The target is a putative PDDEXK endonuclease from Corynebacterium, and the sequence shown may be just one domain of it. The binding site is a helical face bordered by loops, and the binder is a 118-residue nanobody. The structures and binding effects described here are all computed, and none has been measured.

Target sequence: MPRNRRSAKQAGTRFERTTADYMRDVTGQPVDRLVKTGAKDRGDVGPFRNAQGDLVAVECKDTSRLELSQWIGEAHAEAVNYGAVTGIVVHKRKGFTAPGKQWVTMTLDDLLTIMGVRND

Starting nanobody: QVQLVESGGGLVQAGGSLRLSCVVSGSISNVYFLGWYRQAPGKQRELVAAIIEGDGIYYVDSVKGRFTISKDNAKKTVYLQMNSLKPEDTADYFCNLADEYNLRDNVWGQGTQVTVSS

Backbone model:
């Protein structure tokens, strides 16, 4: 019987790598898988900057079960630690393998902040 | 200007408990994120627990079931109740408060040392 934990770990690592590679290729930024130091402290891939040059923390999730509130909380806590303006979650979209077609979850405030369009 | 002052750290035996306090002073309009982080010697700072928008509570796996974050808005204080302490919990503990709209707009406290002896 294959071990689901081993397969899930390899799938998650692979998802991070493909996400980072795609972001690097499309944006020209030096996005890569981030070195883990025990606890989550900078997100899964980076560095990534918005048009204003602000860091954005990026989490990656390759799981079948959606945990949006938990994931956003993690991304925001990492953003605080990383010095990013906010954090987002890139996660697997069932039936799609292309990295540009995966889901991204963020709050509306996150979107407005990343776009640099807040006037408050 | 906002200032954060942590207290409650100290030396405690493994299995013991401590309650950390973080008192927030100054003018605060839109608090989104309140968190406790810790940094052991030679390690990067890591999340311990956070309250987001007052109702979302998050813990790193290593402290779930042992630590509890809470706040008292009237006292402008954030707490971290730490139970069943382990030597691995030894670190400087820092609180952080971040703006509702830009998490980079945040404030760190000076920290309070927790040492857990075996």
């Amino acid at each position: 019987m294959p071990r689901n934990r081993r397969s899930a770990k390899q799938a998650g690592t692979r998802f991070e790598r493909t996400t980072a590679d795609y972001m690097r290729d499309v944006t020209g930024q030096p996005v890569d898988r981030l070195v883990k130091t025990g606890a989550k402290d900078r997100g899964d891939v980076g560095p990534f900057r918005n048009a204003q040059g602000d860091l954005v923390a990026v989490e990656c999730k390759d799981t079948s079960r959606l945990e949006l509130s938990q994931w956003i909380g993690e991304a925001h806590a990492e953003a605080v630690n990383y010095g990013a303006v906010t954090g987002i979650v890139v996660h697997k979209r069932k039936g799609f393998t292309a990295p540009g077609k995966q889901w991204v979850t963020m709050t509306l405030d996150d979107l407005l902040t990343i776009m640099g369009v807040r006037n408050d | 200007q906002v200032q954060l002052v942590e207290s409650g750290g100290g030396l405690v035996q493994a299995g013991g408990s401590l309650r950390l306090s973080c008192v927030v002073s100054g003018s605060i309009s839109n608090v989104y994120f309140l968190g406790w982080y810790r940094q052991a010697p030679g390690k990067q700072r890591e999340l311990v627990a956070a309250i987001i928008e007052g109702d979302g509570i998050y813990y790193v796996d290593s402290v779930k079931g042992r630590f509890t974050i809470s706040k008292d808005n009237a006292k402008k204080t954030v707490y971290l109740q730490m139970n069943s302490l382990k030597p691995e919990d030894t670190a400087d503990y820092f609180c952080n408060l971040a703006d509702e709209y830009n998490l980079r707009d945040n404030v760190w406290g000076q920290g309070t040392q927790v040492t857990v002896s075996s």

Residues are numbered sequentially along each chain, without antibody numbering. The helical face spans target Ser69 to Asn81, with Asp54, Gly83 to Thr86, Asp109, Thr113 and Arg118 nearby. Every mutation is in the binder. Each design is built on and compared with the working design, the best so far, which changes only when another surpasses it.

What happens if CDR3 takes two mutations, tyrosine 101 to asparagine and asparagine 102 to leucine? The design is predicted to bind more weakly. Tyr101 originally lies against target Asp109 and Arg118, with a backbone hydrogen bond to Thr113, while Asn102 touches target Val85. The variant has no reliable pose, and neither mutation can be blamed alone.

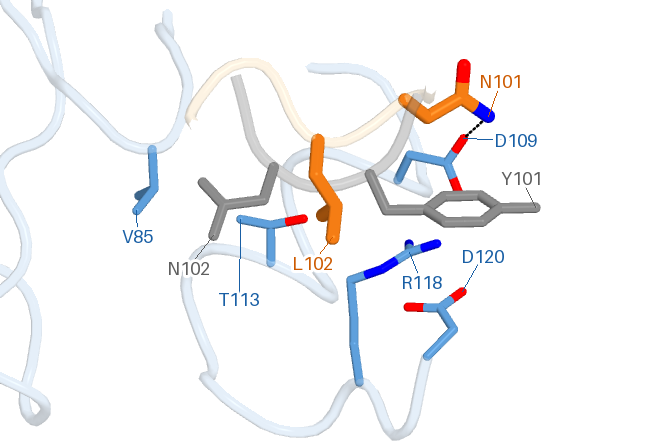
Tyrosine 101 to asparagine and asparagine 102 to leucine near target Val85, Asp109 and Arg118, with old side chains gray, new ones orange and target residues blue. Dashes in these pictures mark polar contacts in a single prediction; the text counts only contacts that most of the models share.

How about leucine 103 to histidine, also in CDR3? This is predicted to destabilize the complex severely. The leucine nestles against target His76, Val80 and Thr86, and its backbone hydrogen-bonds to that of Val85. Histidine's placement is uncertain, but a polar ring probably suits this partly greasy spot poorly.

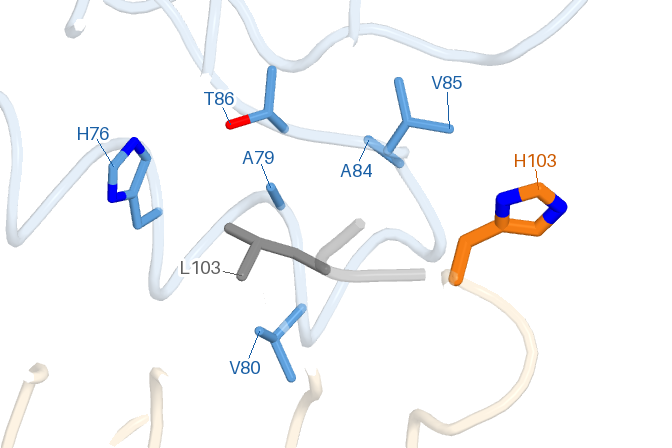
Leucine 103 to histidine, overlaid on the earlier pose, with target His76, Val80 and Thr86.

What does phenylalanine 33 to methionine do in CDR1? It is predicted to boost binding, and this becomes the working design. Methionine keeps the ring's contacts with target Ala77 and Val80 and adds His76, perhaps because a flexible chain follows the helix more closely. The gain comes although binder Glu46 loses target Ala39, and binder Asn96 and Leu103 ease away from Val80.

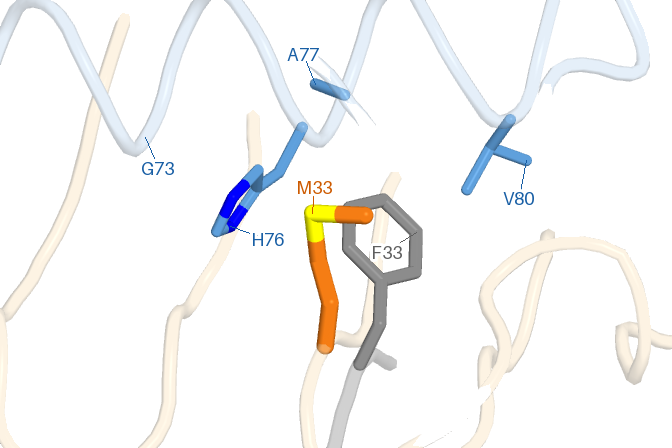
Phenylalanine 33 to methionine beside target His76, Ala77 and Val80.

Does arginine 104 to lysine matter in CDR3? Predicted binding stays about the same. Lysine gives up contact with target Gly83 but still touches Ala84 and Val85 and forms the salt bridge to Asp54. Either positive side chain seems able to serve.

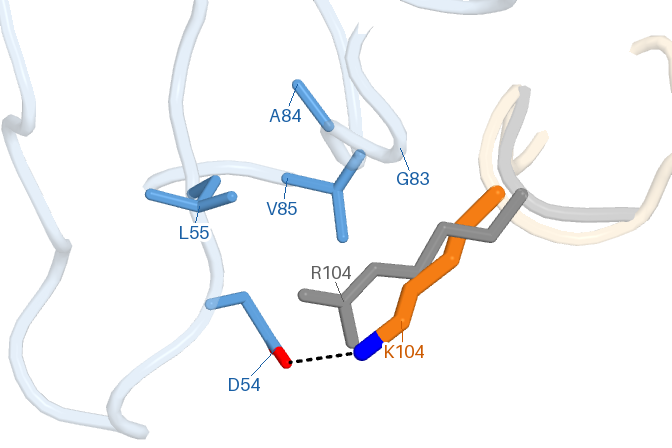
Arginine 104 to lysine with target Asp54, Ala84 and Val85.

And tyrosine 101 to histidine? The complex is predicted to be about as stable as before. Histidine loses the packing against target Asp109, keeps the backbone bond to Thr113 and adds a hydrogen bond to Arg118, apparently an even trade.

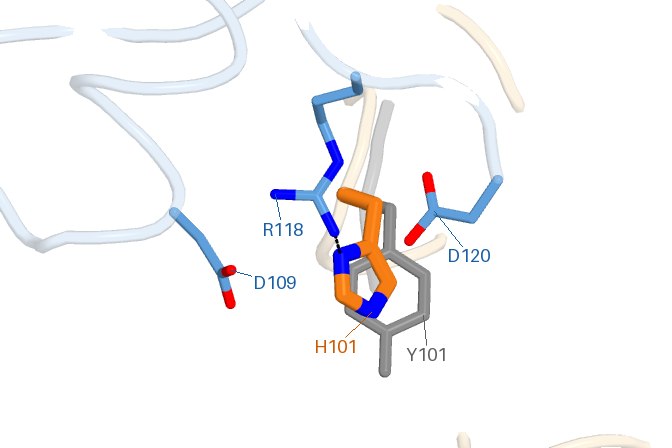
Tyrosine 101 to histidine near target Asp109 and Arg118.

What follows from asparagine 96 to tyrosine, at the base of CDR3? Binding is predicted to be far weaker. The asparagine only grazes target Val80, and no dependable pose emerges with tyrosine. The large ring may crowd the interface or disturb the loop.

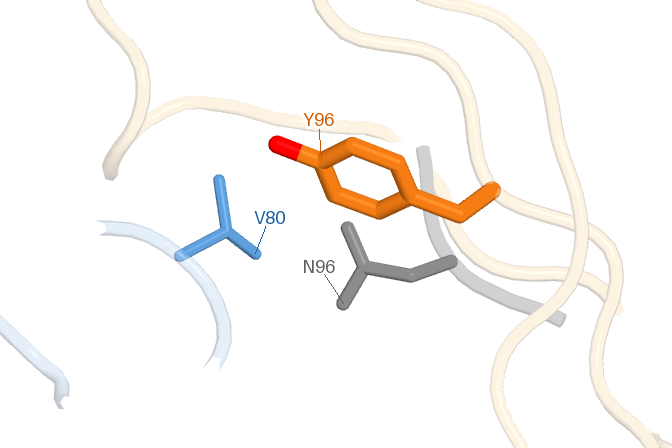
Asparagine 96 to tyrosine beside target Val80.

In CDR2, what comes of isoleucine 52 to leucine? Little change in binding is predicted. These similarly sized hydrocarbons both rest on target Gly73. Elsewhere, binder Tyr101 loses target Arg118 and binder Leu103 loses its backbone bond to target Val85, at no evident cost.

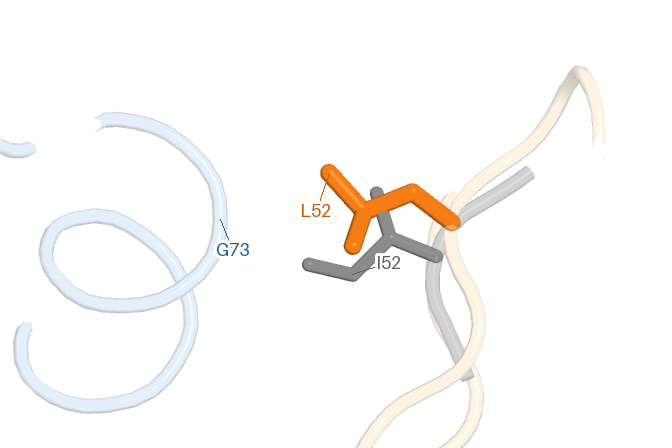
Isoleucine 52 to leucine at target Gly73.

What about methionine 33 to serine? The mutation is predicted to diminish binding. Methionine spans target His76, Ala77 and Val80, whereas serine just brushes Val80. Binder Leu103 regains contact with that valine, but this apparently cannot replace the lost nonpolar cover.

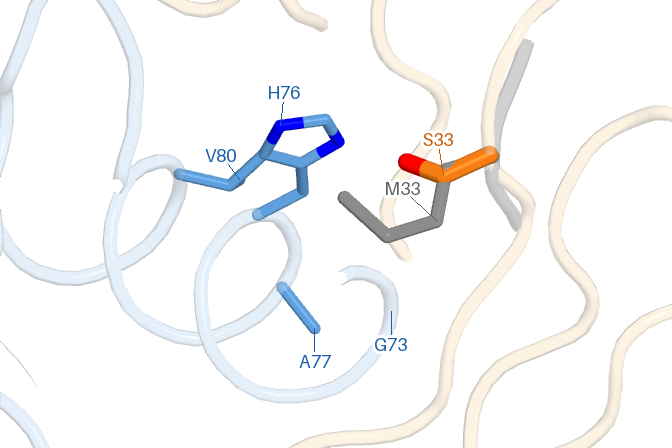
Methionine 33 to serine with target His76, Ala77 and Val80.

How does tyrosine 101 to arginine fare? It is predicted to leave binding essentially unchanged. Tyrosine's contacts give way to glancing ones with target Thr113, Arg118 and Asp120, and binder Leu103 loses its backbone bond to target Val85. Despite the acids nearby, the new charge forms no salt bridge, and this edge of the site seems to contribute little.

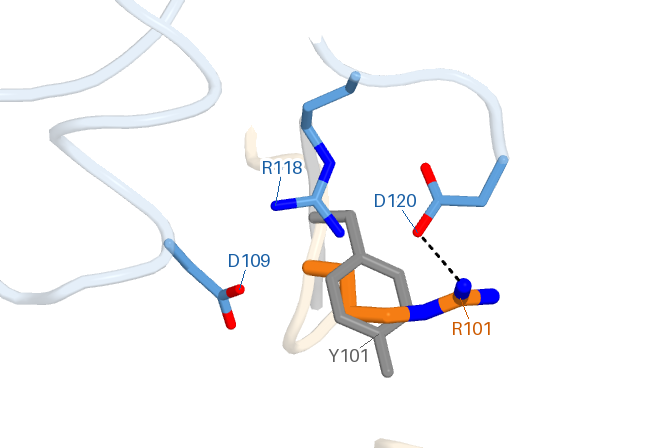
Tyrosine 101 to arginine near target Asp109, Arg118 and Asp120.

What if the mutation is methionine 33 to tyrosine? The design is predicted to bind much more weakly. Methionine's fit along target His76, Ala77 and Val80 is replaced by an uncertain pose. Since phenylalanine is accommodated here, the added hydroxyl may be the trouble, lacking either room or a partner.

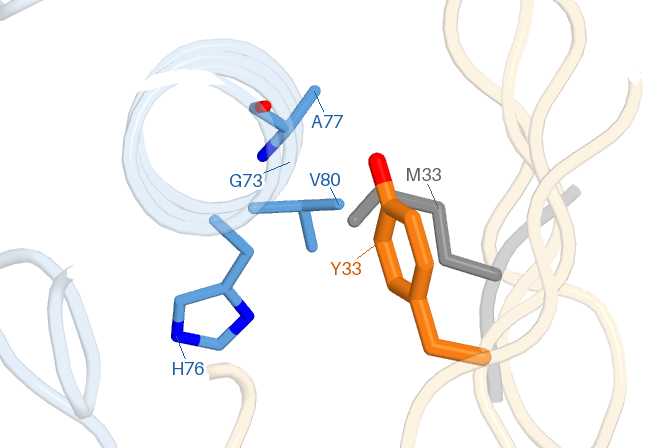
Methionine 33 to tyrosine beside target His76, Ala77 and Val80.

What is the effect of asparagine 102 to serine? Predicted affinity hardly moves. Asparagine only skims target Val85, and serine makes no lasting contact, so there seems little to lose. Nearby, binder Leu103 gains target Val80 but loses its backbone bond to Val85, while binder Tyr101 and Arg104 stop packing against target Arg118 and Asp54, respectively.

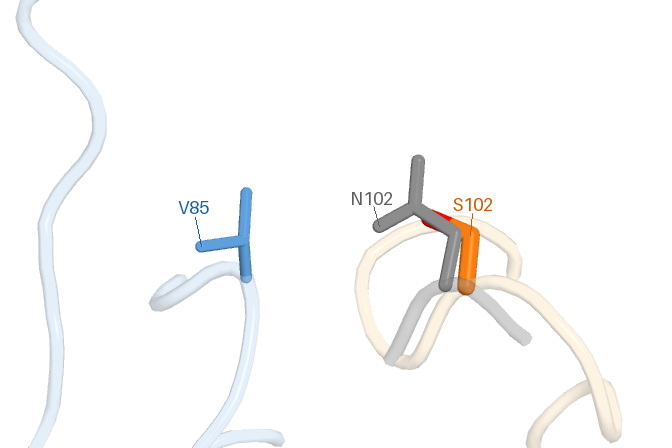
Asparagine 102 to serine near target Val85.

Back in CDR2, what does glycine 56 to isoleucine bring? It is predicted to stabilize the complex, giving a new working design that also carries Met33. Glycine has no steady hold on the target, whereas isoleucine lies against Ser69 and Gln70. New hydrogen bonds join the backbone of binder Ile57 to target Gln70, and binder Tyr58 to target Glu74. A better-seated CDR2 plausibly outweighs the loss of Tyr101's contact with Arg118 and Leu103's backbone bond to Val85.

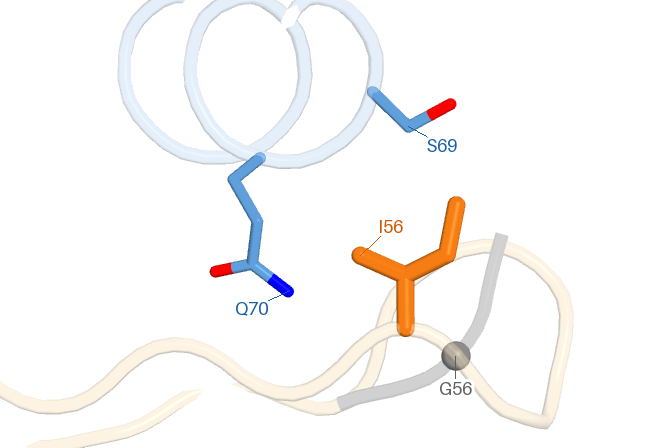
Glycine 56 to isoleucine with target Ser69 and Gln70.

What results from pairing tyrosine 32 to threonine in CDR1 with arginine 104 to tryptophan? Together they are predicted to diminish binding sharply. Tyr32 normally packs against and hydrogen-bonds to target His76, while Arg104 pairs with target Asp54, bonds to the Gly83 backbone and touches Val85. The variant cannot be placed with confidence, and either mutation or both could be responsible.

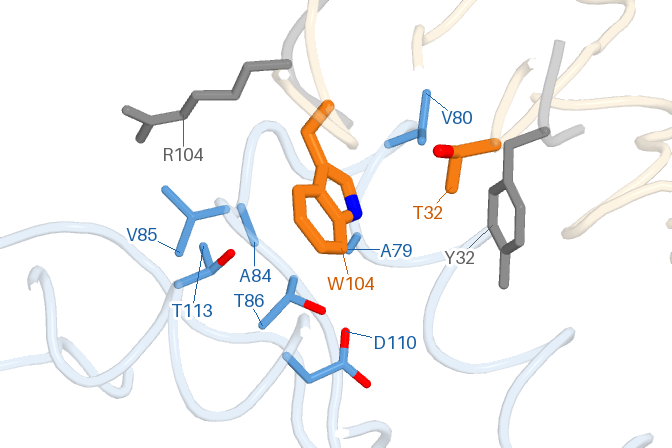
Tyrosine 32 to threonine and arginine 104 to tryptophan, with target Val80, Ala84, Val85 and Thr86.

How is methionine 33 to glutamate received? A large loss of complex stability is predicted. No trustworthy pose is found, but burying a charge where methionine meets target His76, Ala77 and Val80 would likely be costly, since glutamate must shed its water.

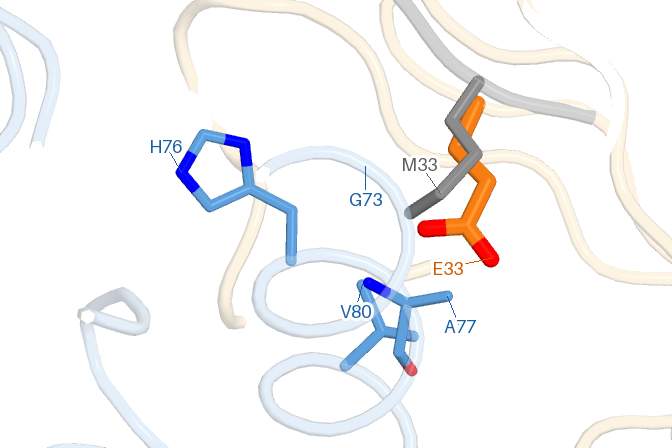
Methionine 33 to glutamate, overlaid on the earlier pose, with target His76, Ala77 and Val80.

Where does tyrosine 32 to tryptophan lead? The nanobody is predicted to bind far more weakly. Tryptophan keeps neither the packing nor the hydrogen bond with target His76, and binder Tyr58 also loses its bond to target Glu74. Aromatic character alone seems insufficient, so tyrosine's shape or hydroxyl probably matters.

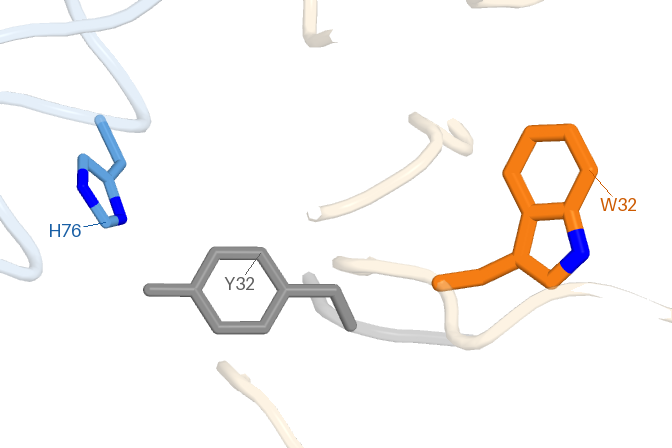
Tyrosine 32 to tryptophan near target His76.

And tyrosine 32 to methionine together with arginine 104 to leucine? This pair is predicted to destabilize the complex. Met32 fails to hold target His76. Leu104 lies along target Gly83, Ala84 and Val85, but forms neither the Asp54 salt bridge nor the hydrogen bond to Gly83. The lost polar contacts are a likely cause, though each mutation's share is unknown.

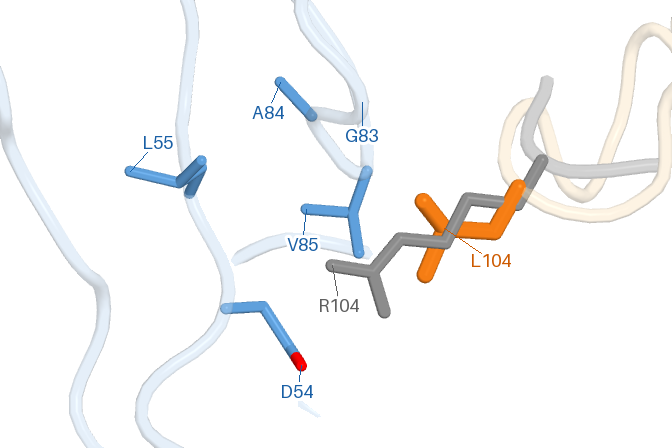
Arginine 104 to leucine with target Asp54, Gly83, Ala84 and Val85.

What happens in CDR2 with isoleucine 52 to phenylalanine and tyrosine 58 to leucine? The design is predicted to bind more tightly, and both mutations join the working design. Phe52, like isoleucine, covers target Gly73, whose lack of a side chain leaves room for a ring. Leu58 exchanges the hydrogen bond to target Glu74 for packing across Gln70, Gly73 and Glu74. Broader nonpolar cover may explain the gain, although binder Met33 loses target His76 and binder Ile56 loses target Gln70. Neither mutation can be credited alone.

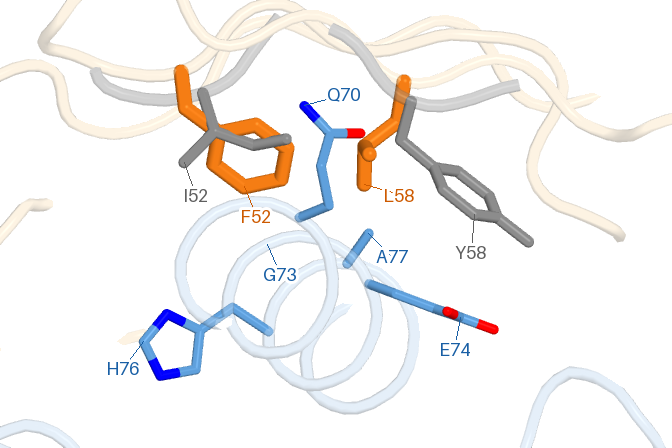
Isoleucine 52 to phenylalanine and tyrosine 58 to leucine with target Gln70, Gly73 and Glu74.

That design, carrying Met33, Phe52, Ile56 and Leu58, is the best overall. It is predicted to bind much more tightly than the starting nanobody, with moderate confidence in the modelled interface.

Final nanobody: QVQLVESGGGLVQAGGSLRLSCVVSGSISNVYMLGWYRQAPGKQRELVAAIFEGDIILYVDSVKGRFTISKDNAKKTVYLQMNSLKPEDTADYFCNLADEYNLRDNVWGQGTQVTVSS

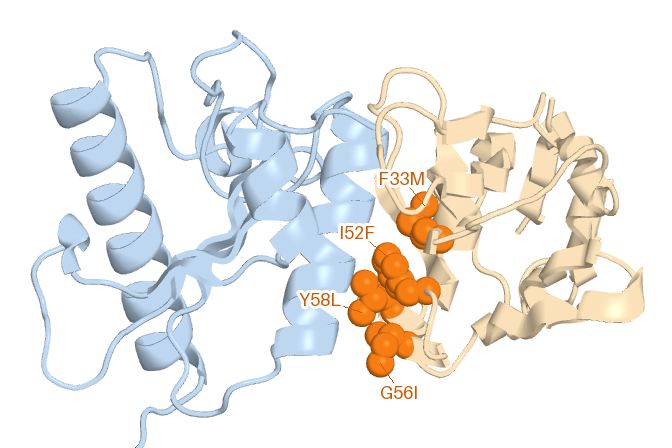
The final complex, with the target pale blue, the binder pale orange and side chains that differ from the start as orange spheres.

So what does this target want? The predictions favor nonpolar cover along its helix: binder Met33 over target Ala77 and Val80, Leu103 against His76 and Thr86, and the Phe52 and Leu58 pair around Gly73. They also favor isoleucine over glycine at binder position 56, although it makes no steady contact in the final model.

Polar contacts frame this patch, with binder Tyr32 on target His76 and a positive side chain at 104 facing target Asp54. The binder's untested framework residues Tyr37 and Arg45 hydrogen-bond to the target's Ala77 backbone and Asn81, respectively. Binder positions 101 and 102 tolerate the single mutations tried, but not Asn101 with Leu102. The predictions argue against serine, tyrosine or glutamate at 33, histidine at 103, tyrosine at 96, and giving up the tyrosine at 32.